Interviewer: The target is a MoaD/ThiS family protein from Streptosporangiales: MTTFRVSGALLRFTDFQPRLRVADGTVQSAIDELVGRYPGMAEVLYDRNGRLRRTHRFALNGELLTGRFLHLEVGSDDQIDILLAVSGG

The starting antibody Fv is: VH: EVQLVESGGGLVKPGGSLRLSCAASGFTFSDYSMSWVRQTPEKRLEWVATISFKGNRRYFPDSVQGRFTISRDNAKNSLYLQMNSLRAEDTAVYYCARIEKNEFIPAMDSWGQGTTVTVSS VL: DIVMTQTPLSLSVTPGQPASISCKSSQSLEDYTDKNYLNWYLQKPGQSPQLLIYLASNRFSGVPDRFSGSGSGTDFTLKISRVEAEDVGVYYCLQLYDYPYTFGGGTKVEIK

The two are predicted to dock like this:
């Protein structure tokens, strides 16, 4: 099982559960399972065309995911965080 | 000053093994993901491996997958590349490189001077 | 794998004249945040590569403003507005969009 971690304003969409176990697979399949379990997340993460919104980013084990990342494999030692996108550094 | 110093290169026969080391100083090593990149005698640059800053994710191209292992010891500020089943095409200068932790600068921003690996009969 | 094609293979430039190097990728390097994961490096004779440009167009700290990057998607350009003797070396583009990370074949810049 892969761990999905949500925080802040996103907690209201997961019944205030900050850590969620999802099946191992890819980053995409983990997001699909999260959205399937908590449908309110779909409108937060995706636009009406089914594309990821720029409002949120994803991190894998504390490292920001960039480029082509949805196909990356995830396993039982992995944690995915959903982060609010901010500029600056 | 950021410094990366590779060592462990040498001459080895095909099928042999070598272990490369990279000593890091001048920055908080445990905050940075690290890569190995090699430069062939033809001067082509090839990415070889990346290890996450926590050490729990490792990435390799198909050309070295299963033969090379990347590791780090954050207490010793050291990065390692274990190379097994070496082939002639692995002959190259091997660089370690730091991946910038600033999410807005996705780049290998500091490189060592390299260590030479020669695989020859 | 994303193939990175650099042209020309070499340039011979009169000092003070501009230079332009092309890098083309076999796939778009633009992610959903509209960033292009293309970096430029210079390897001076006898040295390791050094970062010049990240995310297609941003100069890395300490890089002179005569270097500029542009492009998006699959087509990228590095320009040197006035080539100086210290700019001699081999220039490489690198994509960090998808594994395996891949470099262009290099462009050798010389002074004539």
């Amino acid at each position: 099982m892969t761990t999905f971690r949500v925080s802040g304003a996103l907690l209201r969409f997961t019944d205030f559960q900050p850590r969620l176990r999802v099946a191992d697979g890819t980053v995409q399949s983990a997001i699909d399972e999260l959205v399937g379990r908590y449908p309110g997340m779909a409108e937060v993460l995706y636009d009406r065309n089914g594309r990821l919104r720029r409002t949120h980013r994803f991190a894998l084990n504390g490292e920001l995911l960039t480029g082509r990342f949805l196909h990356l494999e995830v396993g039982s030692d992995d944690q995915i965080d959903i982060l609010l996108a901010v500029s600056g550094g | 000053e950021v410094q990366l110093v590779e060592s462990g290169g040498g001459l080895v026969k095909p099928g042999g093994s070598l272990r490369l080391s990279c000593a890091a100083s001048g920055f908080t090593f445990s905050d940075y993901s690290m890569s190995w990149v090699r430069q062939t005698p033809e001067k082509r640059l090839e990415w070889v491996a990346t290890i996450s800053f926590k050490g729990n994710r490792r990435y390799f191209p198909d050309s070295v997958q299963g033969r090379f292992t990347i590791s780090r010891d954050n207490a010793k500020n050291s990065l390692y590349l274990q190379m097994n089943s070496l082939r002639a095409e692995d002959t190259a200068v091997y660089y370690c490189a730091r991946i910038e932790k600033n999410e807005f600068i996705p780049a290998m921003d500091s490189w060592g001077q390299g260590t030479t690996v020669t695989v020859s009969s | 794998d994303i193939v990175m094609t650099q042209t020309p293979l070499s340039l011979s430039v009169t000092p003070g004249q501009p230079a332009s190097i092309s890098c083309k990728s076999s796939q778009s390097l633009e992610d959903y945040t509209d960033k292009n994961y293309l970096n430029w490096y210079l390897q001076k004779p006898g040295q390791s590569p050094q970062l010049l440009i990240y995310l297609a167009s941003n100069r890395f700290s300490g890089v002179p403003d005569r270097f500029s990057g542009s492009g998006s998607g699959t087509d990228f350009t590095l320009k040197i507005s006035r080539v100086e003797a210290e700019d001699v070396g081999v220039y490489y583009c690198l994509q960090l969009y998808d594994y395996p990370y891949t470099f262009g074949g290099g462009t050798k810049v010389e002074i004539k």

Designer: The structures and effects we discuss come from a structural model, so they are plausible predictions that remain unverified.

Interviewer: Numbering each chain sequentially, with H: and L: marking the antibody's heavy and light chains, what does H:E103V in CDR-H3 do?

Designer: The mutant is far less likely to bind, by the model. H:E103 rests against target L64, and with valine the antibody has no reliable placement. A leucine neighbor might seem to invite a hydrophobic residue, but the glutamate's reach or charge apparently matters. The parent sequence stays.

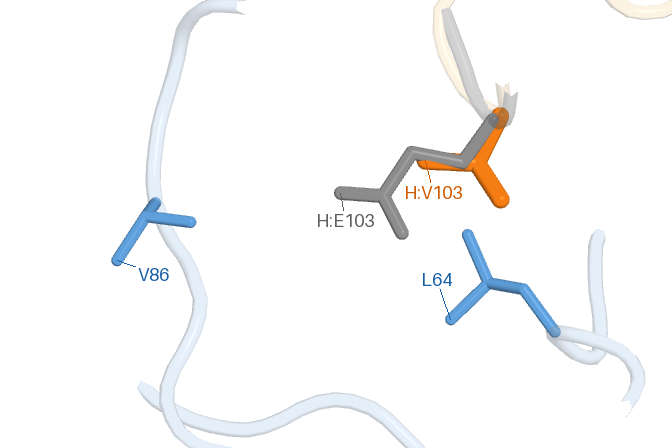
H:E103V overlaid on the parent's pose near target L64 and V86, with the old side chain gray, the new one orange and target residues blue. The close-ups each come from a single predicted structure, whose polar contacts are dashed; a bond that most other predictions lack is treated as absent in the text.

Interviewer: What about its neighbor, H:N102T?

Designer: Predicted affinity rises, and this becomes the parent sequence. The asparagine has no consistent contact, and threonine only grazes target L64. Nearby, however, H:K101 now meets target E63 and H:E103 forms a salt bridge with target R57, while H:F104 leaves target G88 and G89. The branched threonine may help by reshaping the loop.

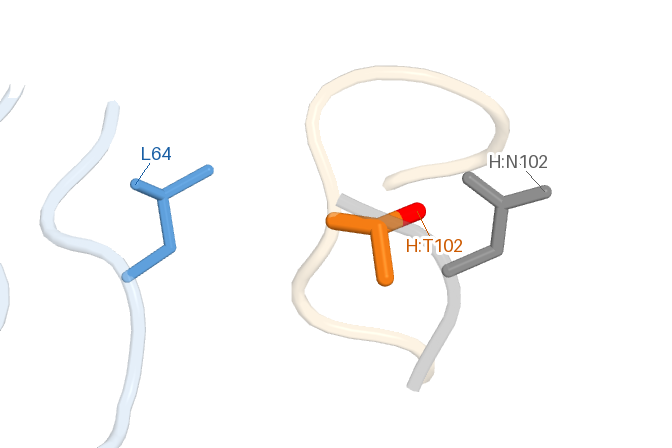
H:N102T beside target L64, with the earlier binder overlaid on the new pose.

Interviewer: How does H:K54L in CDR-H2 fare?

Designer: It is strongly disfavored by the calculation and is set aside. The lysine brushes target N61, whereas leucine finds no lasting partner. H:F53 and H:K101 both give up packing against target E63 and gain contacts elsewhere. That rearrangement may be the cost, since the faint contact at H:54 explains little.

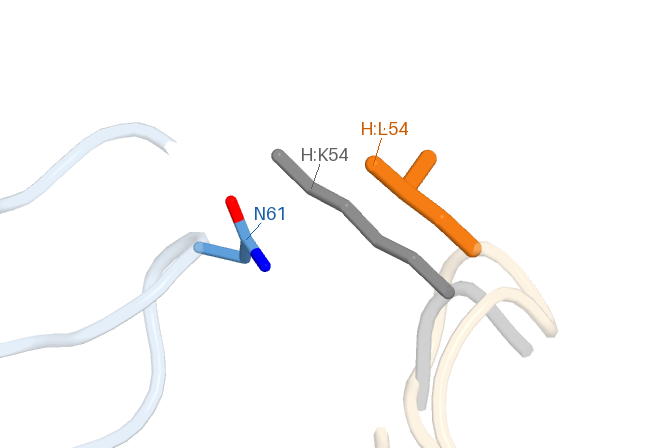
H:K54L beside target N61.

Interviewer: Suppose H:K54S, H:F104I and L:Y32R come together.

Designer: That mutant is much less likely to bind, by the model, and has no dependable pose. In the parent sequence, H:F104 touches target V86, while L:Y32 in CDR-L1 nestles among target L52, R53, R54 and F69 and hydrogen-bonds to the backbone of target H56. Another arginine there could be repelled, but no single mutation can take the blame. None is kept.

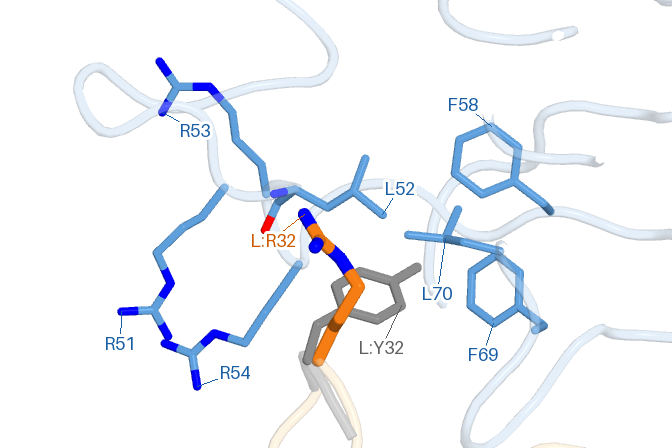
L:Y32R overlaid on the parent's pose near target L52, R53, R54 and F69.

Interviewer: And L:D34S, also in CDR-L1?

Designer: Predicted affinity falls sharply. The aspartate's salt bridge with target R54 becomes a hydrogen bond from serine, and several other contacts shift. This suggests that the arginine needs an opposite charge and that polarity alone is insufficient. L:D34 stays.

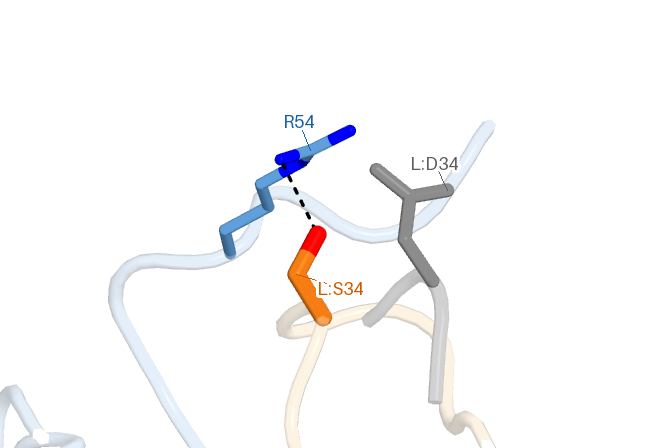
L:D34S beside target R54.

Interviewer: Back in CDR-H3, what happens with H:E103M?

Designer: It is predicted to bind far more weakly. Methionine still lies against target R57 and L64 and also reaches target L83 and A85, but it cannot form the salt bridge to that arginine. The added hydrophobic contact seems a poor exchange for the charge, so glutamate remains.

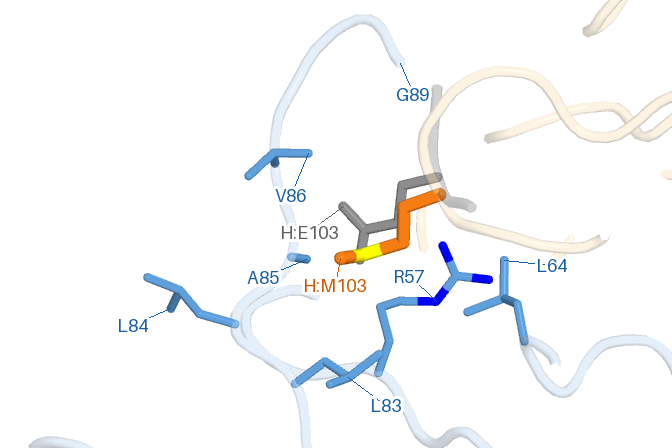
H:E103M near target R57, L64, L83 and A85, with the earlier binder overlaid on the new pose.

Interviewer: What does L:Y97D in CDR-L3 do?

Designer: The calculation strongly disfavors it, and it is dropped. The tyrosine lies against target G67 and R68, with a hydrogen bond between its backbone and the arginine's. Aspartate leaves no reliable pose, perhaps because an opposite charge cannot replace the ring's packing.

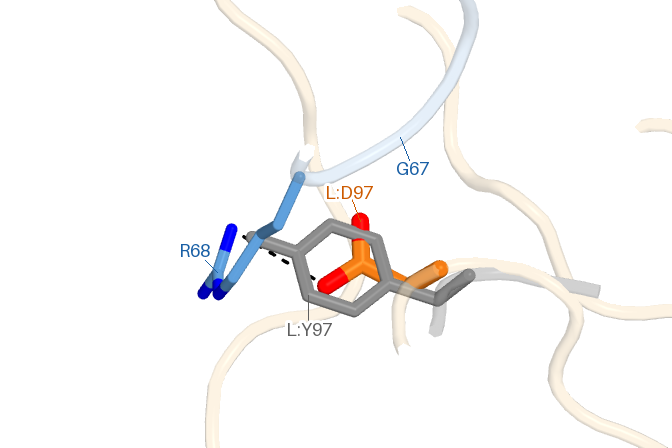
L:Y97D beside target G67 and R68.

Interviewer: What about combining H:F53K, H:K54L and H:I105M?

Designer: The combination is favored by the calculation, and all three enter the parent sequence. In CDR-H2, H:F53 leans on target G62 and E63. Lysine keeps those contacts, hydrogen-bonds to the backbone of target G62, and uses its own backbone to bond to target E63. H:L54 only skims target N61, and H:105 in CDR-H3 has no stable contact before or after. Elsewhere, H:R57 stops touching target L60 and H:K101 loses its packing against target E63.

The new hydrogen bonds are a plausible explanation, though their contribution is not isolated. Notice that H:K54L, strongly disfavored alone, is tolerated in this company.

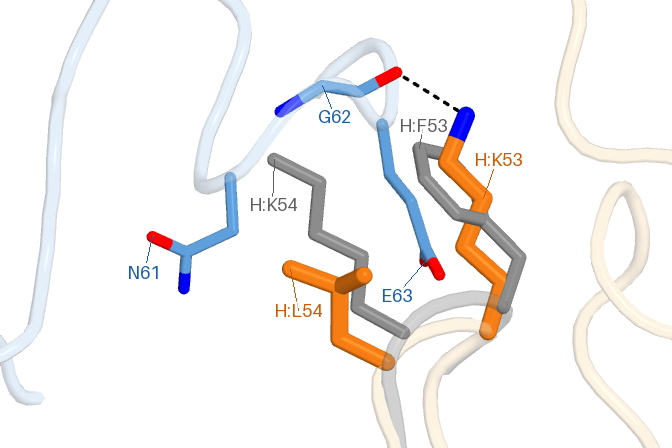
H:F53K and H:K54L beside target N61, G62 and E63.

Interviewer: From that parent sequence, what does L:D31V in CDR-L1 do?

Designer: Binding becomes far less likely, by the model. The aspartate sits against target G67 and hydrogen-bonds to its backbone. Valine's side chain cannot make that bond, which may explain why no convincing pose emerges. The aspartate stays.

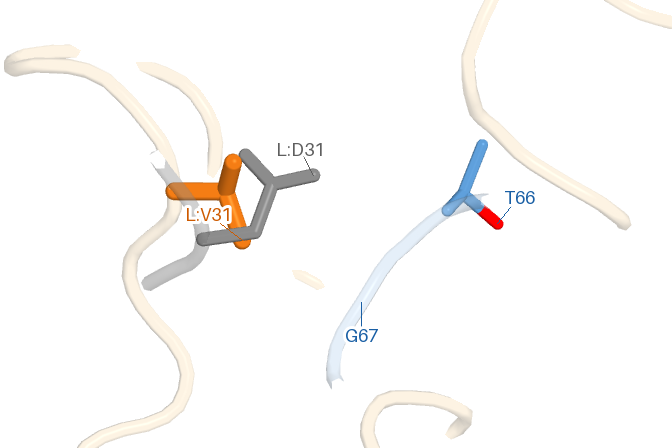
L:D31V overlaid on the parent's pose near target T66 and G67.

Interviewer: How about an aromatic residue in CDR-H3, H:E103F?

Designer: Predicted affinity falls steeply, so it is not kept. Phenylalanine retains contact with target R57 and L64 and adds target L83 and V86, but the salt bridge disappears. Small, flexible and aromatic hydrophobic residues all fare badly here, which points to a preference for the acidic group.

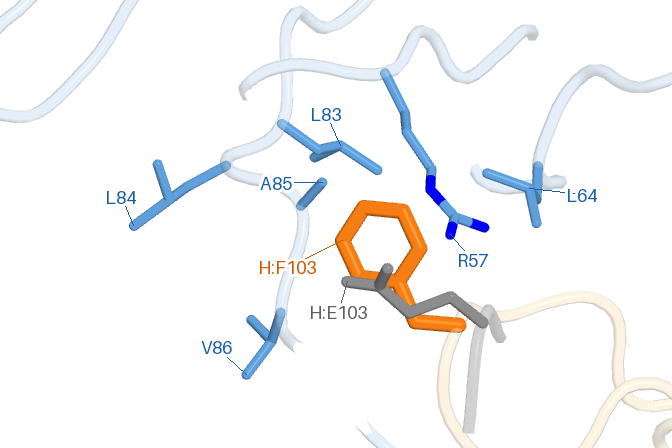
H:E103F near target R57, L64, L83 and V86, with the earlier binder overlaid on the new pose.

Interviewer: What does L:Y32D do on its own?

Designer: It is heavily disfavored by the calculation. The tyrosine's contacts with target L52, R53, R54, H56 and F69 give way to an uncertain placement. Despite the nearby arginines, aspartate probably cannot stand in for the ring and its hydrogen bond. The parent sequence is unchanged.

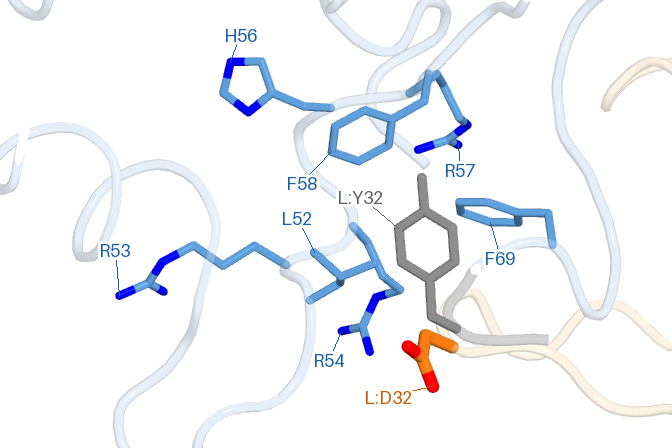
L:Y32D overlaid on the parent's pose near target L52, R53, R54, H56 and F69.

Interviewer: And L:Y97D again, in the current parent sequence?

Designer: It is predicted to bind more weakly, though the drop is milder than before. Aspartate keeps the backbone hydrogen bond and forms a salt bridge with target R68, but contact with target G67 goes, and L:D98 loses its own bridge to that arginine. The mutant seems merely to move a salt bridge while sacrificing the ring, so tyrosine stays.

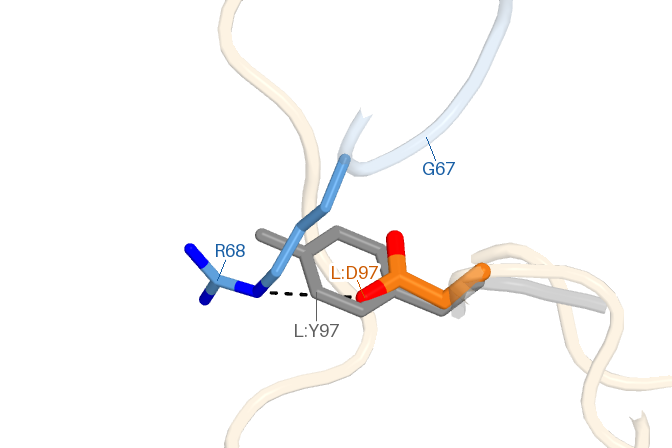
L:Y97D with target G67 and R68.

Interviewer: What about H:K101W, L:D31S and L:Y32E together?

Designer: By the model, this mutant is much less likely to bind, and it has no trustworthy pose. It replaces the residues behind H:K101's salt bridge with target E63, L:D31's bond to target G67 and L:Y32's aromatic contacts. Their effects cannot be separated, although both light-chain positions are sensitive to single mutations. None carries forward.

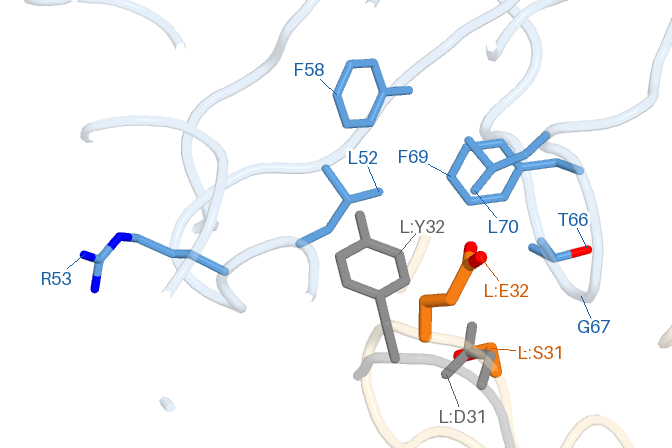
L:Y32E and L:D31S near target L52, R53, T66, G67 and F69.

Interviewer: How does L:Y37I in CDR-L1 compare?

Designer: Predicted affinity is about the same, and the parent sequence stays. Tyrosine rests on target T66 and G67, while isoleucine just brushes the glycine. H:L54 and H:N56 gain contacts with target N61, and H:E103 loses its packing against target R57. Either this ring contributes little or the changes cancel.

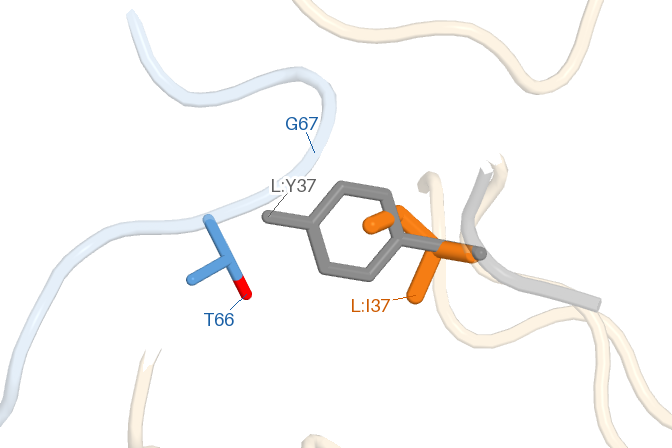
L:Y37I beside target T66 and G67.

Interviewer: And H:P106V in CDR-H3?

Designer: It is predicted to bind more tightly and is kept. Proline has no consistent contact, whereas valine settles against target T66, as H:K101 now does too. H:R57 regains target L60, while H:E103 loses packing against target R57 and L64 but keeps its salt bridge. The gain may reflect the new contact, a loop freed from proline's constraint, or both.

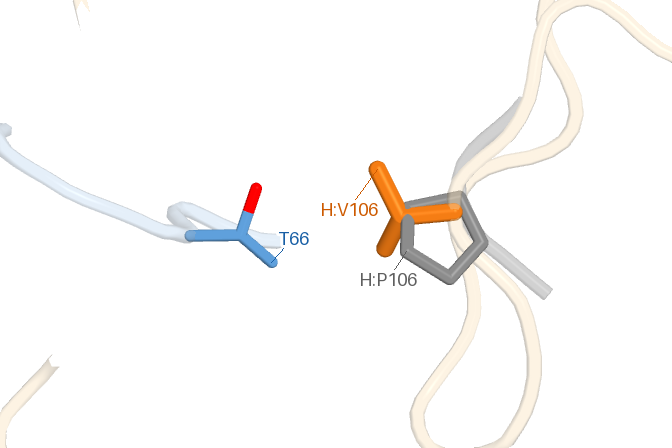
H:P106V beside target T66.

Interviewer: Which design comes out best overall?

Designer: The one carrying H:F53K, H:K54L, H:N102T, H:I105M and H:P106V. By the model, it is far more likely to bind than the start, and its interface is predicted with confidence. Its sequence is: VH: EVQLVESGGGLVKPGGSLRLSCAASGFTFSDYSMSWVRQTPEKRLEWVATISKLGNRRYFPDSVQGRFTISRDNAKNSLYLQMNSLRAEDTAVYYCARIEKTEFMVAMDSWGQGTTVTVSS VL: DIVMTQTPLSLSVTPGQPASISCKSSQSLEDYTDKNYLNWYLQKPGQSPQLLIYLASNRFSGVPDRFSGSGSGTDFTLKISRVEAEDVGVYYCLQLYDYPYTFGGGTKVEIK

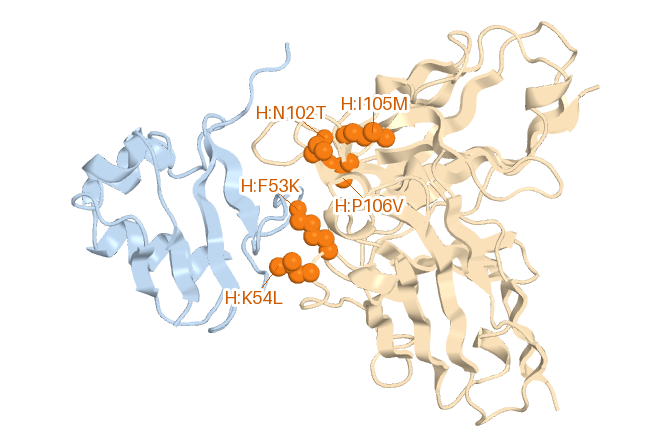
The whole final complex, with the target pale blue, the binder pale orange and side chains that differ from the start as orange spheres.

Interviewer: What does this target want from a binder?

Designer: The predictions favor acidic partners for its arginines: L:D34 for target R54, H:E103 for target R57 and, judging from contacts alone, L:D98 for target R68. They favor tyrosines at L:32, against target L52 to R54 and F69, and at L:97, against target G67 and R68, with L:D31 bonding to the glycine's backbone. L:37 appears more forgiving.

On the heavy chain, they favor threonine at H:102 and a small hydrophobic residue, valine, at H:106 against target T66. H:K53 bonds to target G62 and E63, though its support comes only from a combination, and the unmutated H:R57 pairs with target D78.

The predictions argue against hydrophobic residues at H:103 or L:31, removing the charge at L:34, and exchanging the tyrosines at L:32 or L:97 for charged residues, even with a target arginine close by.